The target is a bacterial folate-pathway enzyme, 2-amino-4-hydroxy-6-hydroxymethyldihydropteridine pyrophosphokinase: MAHTYLSLGSNLSDRLLYLRRAVQHLSSIPDSRLCGISPIYETEPVSPIAQGDFLNLAISFETGLAPEPLLRTLKDAERAAGRTASPRWGPREIDIDILFYDDLDVAFDGLVIPHPEMHLRRFVLAPLADIAPDLVHPRLGLTVRELLQVCPDAHRVQPFELVQGIV

The starting design is an 87-residue minibinder: MSLDEYWEFIRRGLRIMVRLRKRINALLARAEDESVSDEEREELRRQVREIVREYREVSEEFGGRFNVEFIEREMRDFFDRLARRRR

Predicted structure:
């Protein structure tokens, strides 16, 4: 079993609905277990295109899937949750990104682990720090807490109040 | 730039920034100590300003990739809050 961390985001239509569908699908993946879910954050989009705020969360997840089958399964989860085609950098129903997969450091076509931009994105680091503040980035040698402290991203990231649970 | 060159470049910058931030955090913890005189707190503030200046120099070395205005504002707000608390 490998321990992996994912970032989920939605900024189109019923954002909570899309996040719930994605989490529900991830919870049903064979040979896998949802281990933790961060609080949800409302976040300013990092994009040249005018669009609405995201809701973002991080999850920790155990899986027997190798990285490539995992990526395919996550793409299926996006589609099952309602992801449709969208313009580059435009609004999206749902995004699911792999942040870490154990301490692997891999890069091949279509898959880079650790995520190549996570250290630059406060909307990733803030939720992740809620569930894994002491996790060490295998390439950078810094903890998630340290990365968040020095993150250059000044975009707005704030807690989002839930009326009911995401699961 | 290759992906390996990018990671090495960013890693160097982030490690320096983390070291500077740790030095700042130690000074802030000392400044919060109620036994610290106003004179000592002002000296601590001066030391923090110097480290923030180093932060700016590093940011310039890395093409402005690190937001210095954010840390400058954070440090100003911290010491302003302490001054109000002790009056």

The site on the target combines helical residues (His119, Leu120, Glu146, Leu147, Gln149, Val150), strand residues (Ala107, Val112) and loops (Asp105, Pro114 to Pro116, His137, Arg139 to Leu142, Cys151, Pro152). Every structure and binding outcome here is computed, and none has been measured. Each design is compared with the parent, meaning the best design so far. The first parent is the starting design, which has no reliable predicted pose on the target.

Q: Y6F/V18F changes two residues in the binder's first helix, neither with known contacts. Is the predicted binder better, worse or equivalent?

A: Worse. Tyr6 loses its hydroxyl, position 18 gains a bulky ring, and the pose remains uncertain. There are no contacts to explain the result, and neither change can be blamed alone.

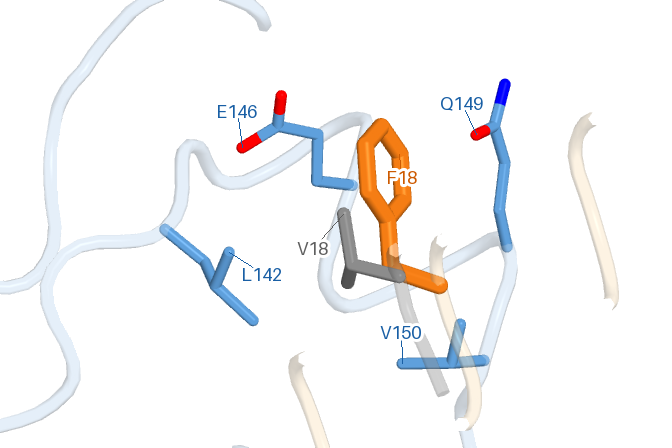
V18F near the target's Leu142, Glu146, Gln149 and Val150, with the old side chain in gray, the new one in orange and target residues in blue. The close-ups each come from a single predicted structure, whose polar contacts are dashed; some don't hold up in repeat predictions, and the text doesn't count them.

Q: R15K swaps one positive side chain for another in the first helix, where Arg15 has no established partner. What is the predicted consequence for binding?

A: Enhanced binding. The binder now settles into a pose, with Lys15 resting against the target's Leu142. Lysine keeps the charge but has a smaller tip, which may let its hydrocarbon stem fit more easily beside the leucine. The R15K design becomes the parent.

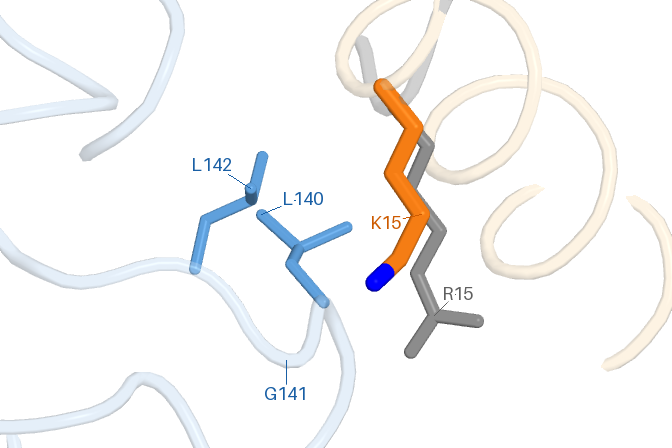
R15K beside the target's Leu140, Gly141 and Leu142.

Q: In this parent, Leu3 in the first helix grazes the target's Ala107, and Asn67 in a loop brushes its Pro152 and Ala154. What does L3F/N67Q do to modelled binding?

A: It impairs it, and the pose becomes unreliable. Both replacements are larger and might crowd the edges of the interface, but such light contacts explain little, and either change could be responsible.

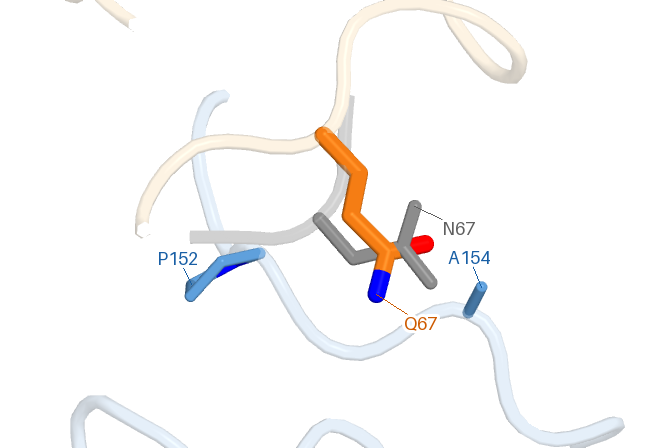
N67Q near the target's Pro152 and Ala154.

Q: The binder's Tyr6 hydrogen-bonds to the target's His119. How would predicted binding shift with Y6E?

A: It would probably weaken a great deal. No dependable pose remains. Glutamate can accept hydrogen bonds, but it is shorter, charged and ringless, so it likely cannot stand in for tyrosine's reach and flat surface.

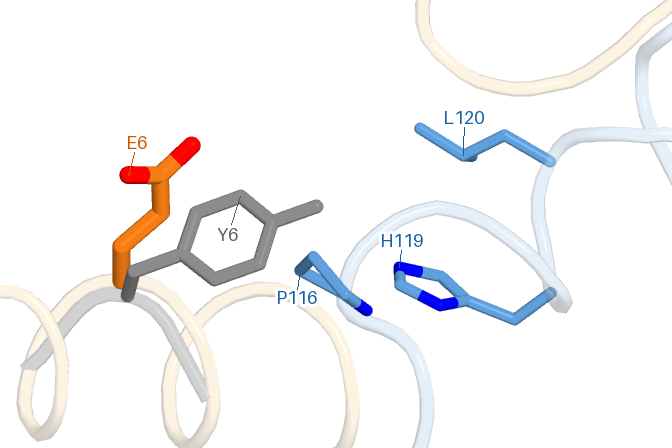
Y6E overlaid on the parent's pose, with the target's Pro116, His119 and Leu120.

Q: Leu14, in the binder's first helix, sits against the target's Leu140. Going by the prediction, would I regret ordering L14I?

A: Probably, since predicted binding gets much worse and the binder has no clear placement. Isoleucine is as large and as hydrophobic as leucine, which points to shape. It branches closer to the backbone, where the extra bulk may suit neither the helix nor the contact.

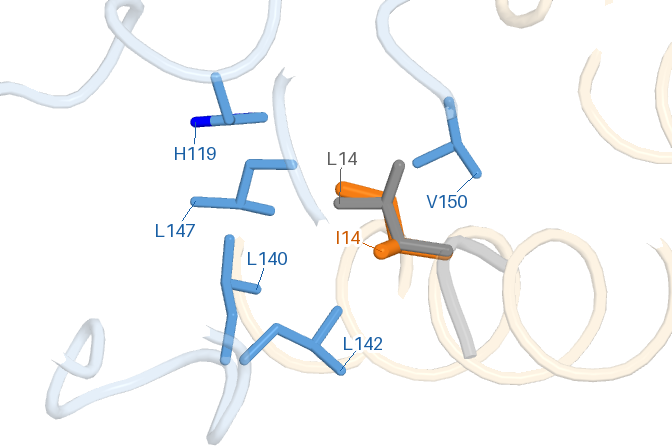
L14I among the target's His119, Leu140, Leu142, Leu147 and Val150.

Q: L14V puts a smaller hydrophobic residue at that same contact with the target's Leu140. Does the model make it a better, worse or equivalent binder?

A: A far worse one, again without a trustworthy pose. Valine shares isoleucine's early branch and is shorter as well, so it probably cannot fill the space that leucine's forked tip occupies.

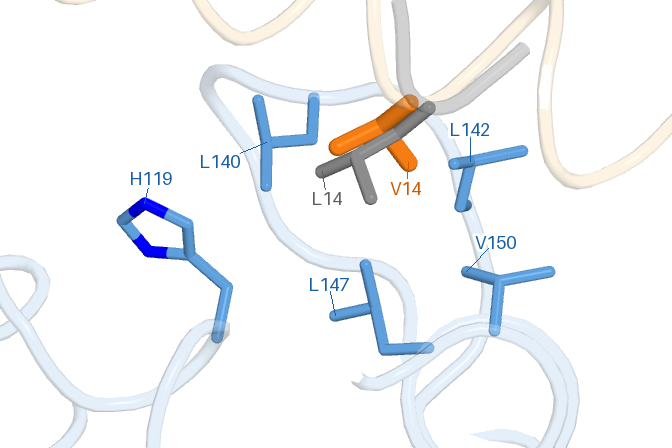
L14V with the target's His119, Leu140, Leu142, Leu147 and Val150.

Q: Trp7, also in the binder's first helix, lies across the target's Pro116, His119, His137, Arg139 and Leu140. What does W7E mean for predicted binding?

A: Sharply reduced binding, with no settled pose. Glutamate could in principle pair with Arg139, but that would hardly replace a broad ring system spread over proline, histidine and leucine. Losing that surface is the likely cause.

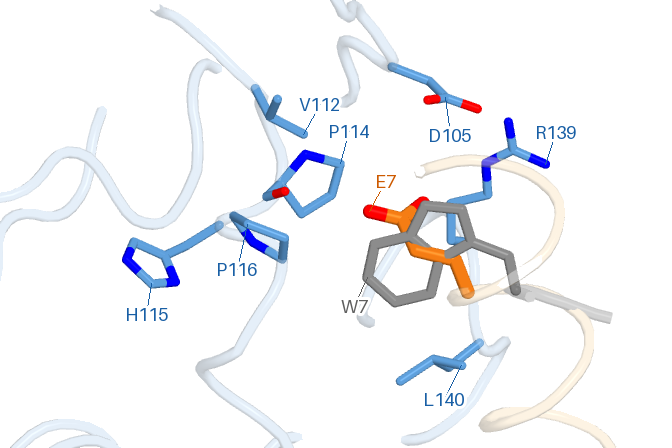
W7E overlaid on the parent's pose, with the target's Asp105, Val112, Pro114, His115, Pro116, Arg139 and Leu140.

Q: L14H puts an imidazole ring where the binder's Leu14 meets the target's Leu140. What does it do to computed binding?

A: It impairs it severely, and the model cannot place the binder with confidence. Histidine is flat and polar, probably a poor match for a greasy neighbor. Taken with isoleucine and valine, this suggests that the position needs both leucine's shape and its hydrophobicity.

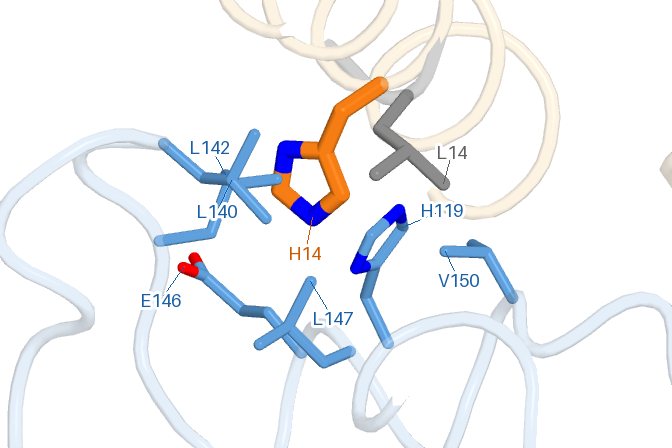
L14H overlaid on the parent's pose, with the target's His119, Leu140, Leu142, Glu146, Leu147 and Val150.

Q: W7Q offers a neutral amide in place of the tryptophan covering the target's Pro116 and its neighbors. Which way would predicted binding move?

A: It would likely weaken greatly, and the pose is again uncertain. Glutamine is close to glutamate in size but uncharged, so charge alone is unlikely to explain W7E. Both lack the large aromatic face.

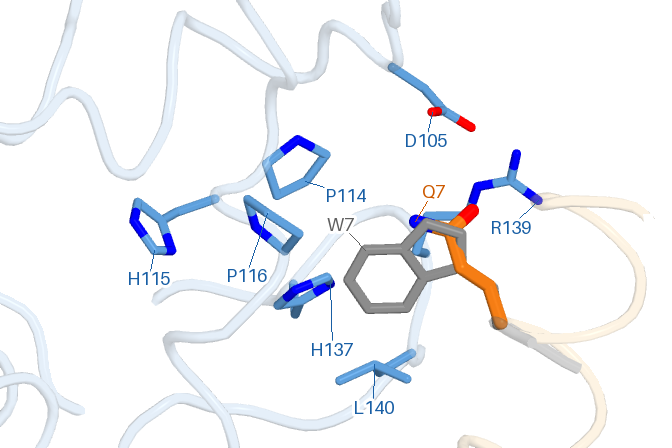
W7Q overlaid on the parent's pose, with the target's Asp105, Pro114, His115, Pro116, His137, Arg139 and Leu140.

Q: The binder's Asp4 forms a salt bridge with the target's Arg139, while Tyr55, in its second helix, just reaches the target's Val150. Is D4F/Y55P an order the model would have me regret?

A: Probably, as modelled binding drops steeply and no firm pose emerges. Phenylalanine cannot keep the salt bridge, and proline tends to break a helix because it has no backbone NH to donate. Either or both could account for the drop.

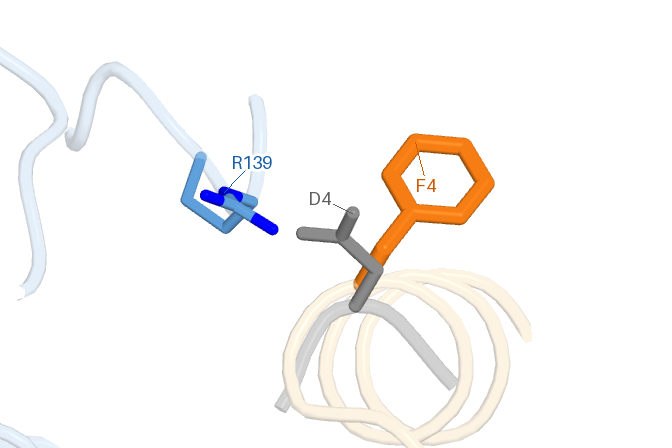
D4F next to the target's Arg139.

Q: L3H changes the binder leucine that skims the target's Ala107. Is the result predicted to be better, worse or equivalent?

A: About equivalent. His3 makes glancing contact with the target's Arg139, and elsewhere the binder's Arg21 comes to rest on the target's Gln149. Position 3 seems peripheral enough in this parent to tolerate a polar ring. The change is not carried forward.

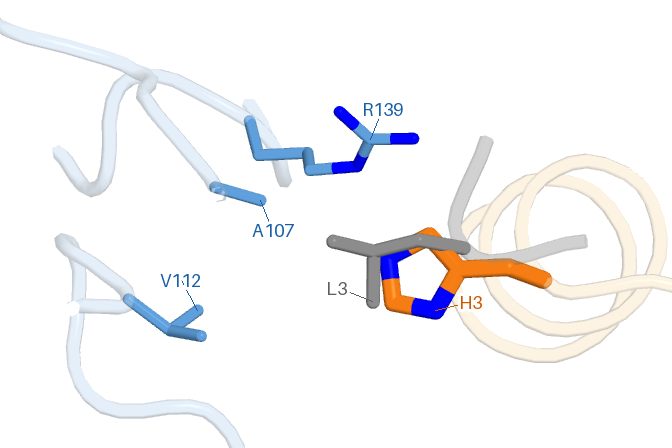
L3H with the target's Ala107, Val112 and Arg139.

Q: W7S puts a small hydroxyl side chain where the binder's Trp7 spans the target's Pro116, His119, His137, Arg139 and Leu140. How would you sum up the predicted effect?

A: Greatly reduced binding, with no credible pose. Serine is probably too short to cover this patch. Charged, neutral and small polar replacements all fare alike, which suggests that the tryptophan is an anchor.

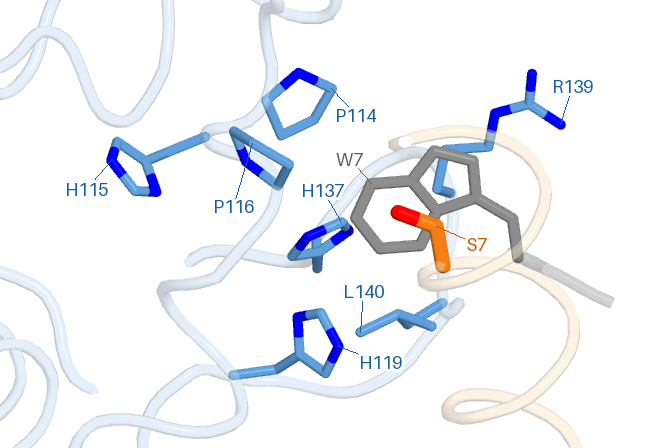
W7S overlaid on the parent's pose, with the target's Pro114, His115, Pro116, His119, His137, Arg139 and Leu140.

Q: Ile10, between positions 7 and 14 along the binder's first helix, only grazes the target's His119 and Leu140. What does I10Q do to predicted binding?

A: It enhances it greatly. Gln10 lies against His119 and hydrogen-bonds to it. Nearby, the binder's Leu3 now leans on the target's Val112, and its Tyr6 meets the target's Pro116 and hydrogen-bonds to that residue's backbone. Glutamine's longer reach and amide tip likely give the histidine a partner that isoleucine could not be, helping to seat this end of the helix. The new parent is R15K/I10Q.

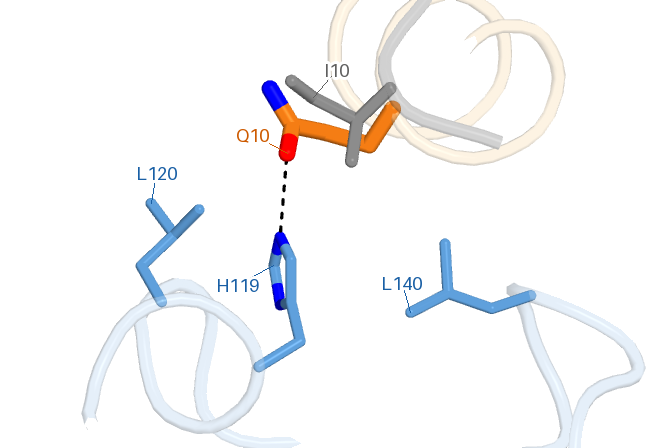
I10Q with the target's His119, Leu120 and Leu140.

Q: In the binder's loop, Phe66 now rests on the target's Pro152, and Asn67 on its Ala154. How would modelled binding shift with F66G/N67Q?

A: It would probably stay about the same. Gly66 has no lasting contact, while Gln67 takes over at Pro152 and hydrogen-bonds to the backbone of the target's Gln149. The binder's Tyr6 also stops packing against the target's Pro116. Gains and losses may simply cancel, and the parent stays as it is.

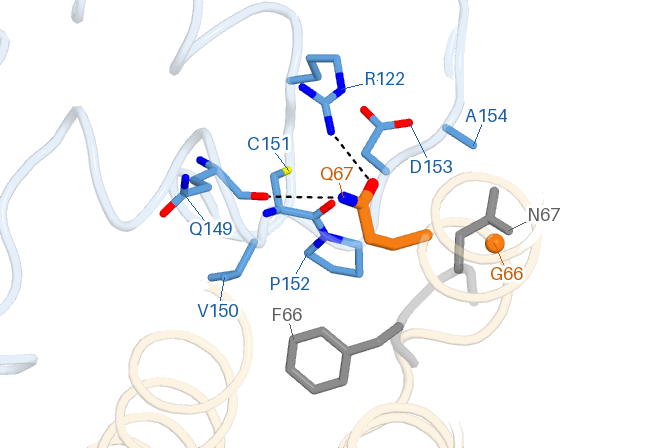
F66G/N67Q with the target's Arg122 and Gln149 through Ala154.

Q: Arg21, in the binder's first helix, lies along the target's Gln149 and Val150, and Phe66 sits on its Pro152. On the prediction, would I regret ordering R21V/F66G?

A: No, predicted binding improves. Val21 only brushes Gln149 and Val150, and Gly66 only skims Val150 and Pro152. However, the binder's unchanged Asn67 now hydrogen-bonds to the Gln149 backbone and nestles against Val150. Removing two bulky side chains may let the loop draw closer. That backbone bond appears in both designs with Gly66, but neither change is tested alone, so the credit belongs to the pair. Both are kept.

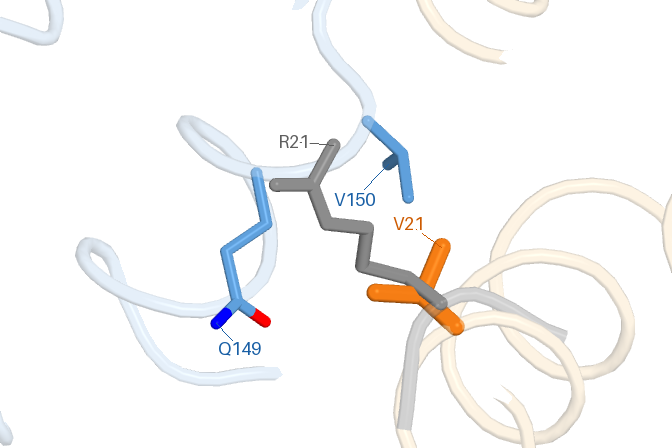
R21V beside the target's Gln149 and Val150.

The best design overall is I10Q/R15K/R21V/F66G, which has a confidently modelled interface and is predicted to bind far better than the start: MSLDEYWEFQRRGLKIMVRLVKRINALLARAEDESVSDEEREELRRQVREIVREYREVSEEFGGRGNVEFIEREMRDFFDRLARRRR

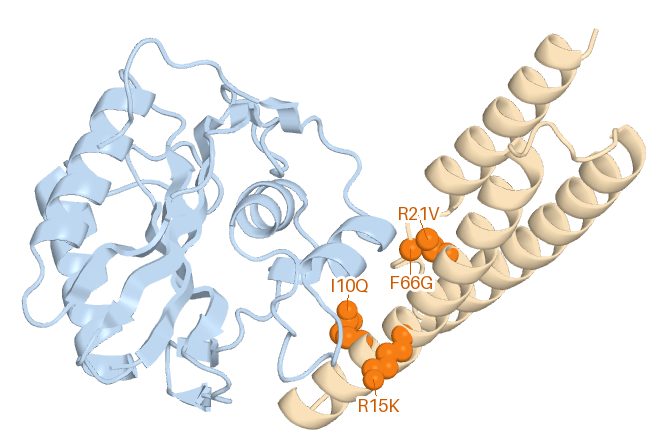
The whole complex, with the target in pale blue, the binder in pale orange and the side chains that differ from the start as orange spheres.

So what does this target want? The predictions favor one helix face carrying a large aromatic, a polar amide and a leucine. The binder's Trp7 covers the target's Pro114, Pro116, His119, His137, Arg139 and Leu140, its Gln10 hydrogen-bonds to His119, and its Leu14 fits against His119 and Leu140. They also favor tyrosine at binder position 6, beside the target's Pro116, and lysine over arginine at 15, beside its Gly141 and Leu142.

Further along, the binder's Met17 and Val18 meet the target's Val150, and Arg65 rests on its Leu120. Salt bridges flank the core, from binder Asp4 to target Arg139 and from binder Lys22 to target Glu146, although Asp4 also sits near the target's like-charged Asp105. None of these binder residues is changed on its own, so their importance is less certain. The predictions favor small residues at 21 and 66 together, with Asn67 reaching the backbone of the target's Gln149.

What they disfavor is a smaller polar residue in place of Trp7, glutamate at 6, and even close relatives of leucine at 14. A helix proline at 55 combined with loss of the Asp4 salt bridge is also predicted to fare badly.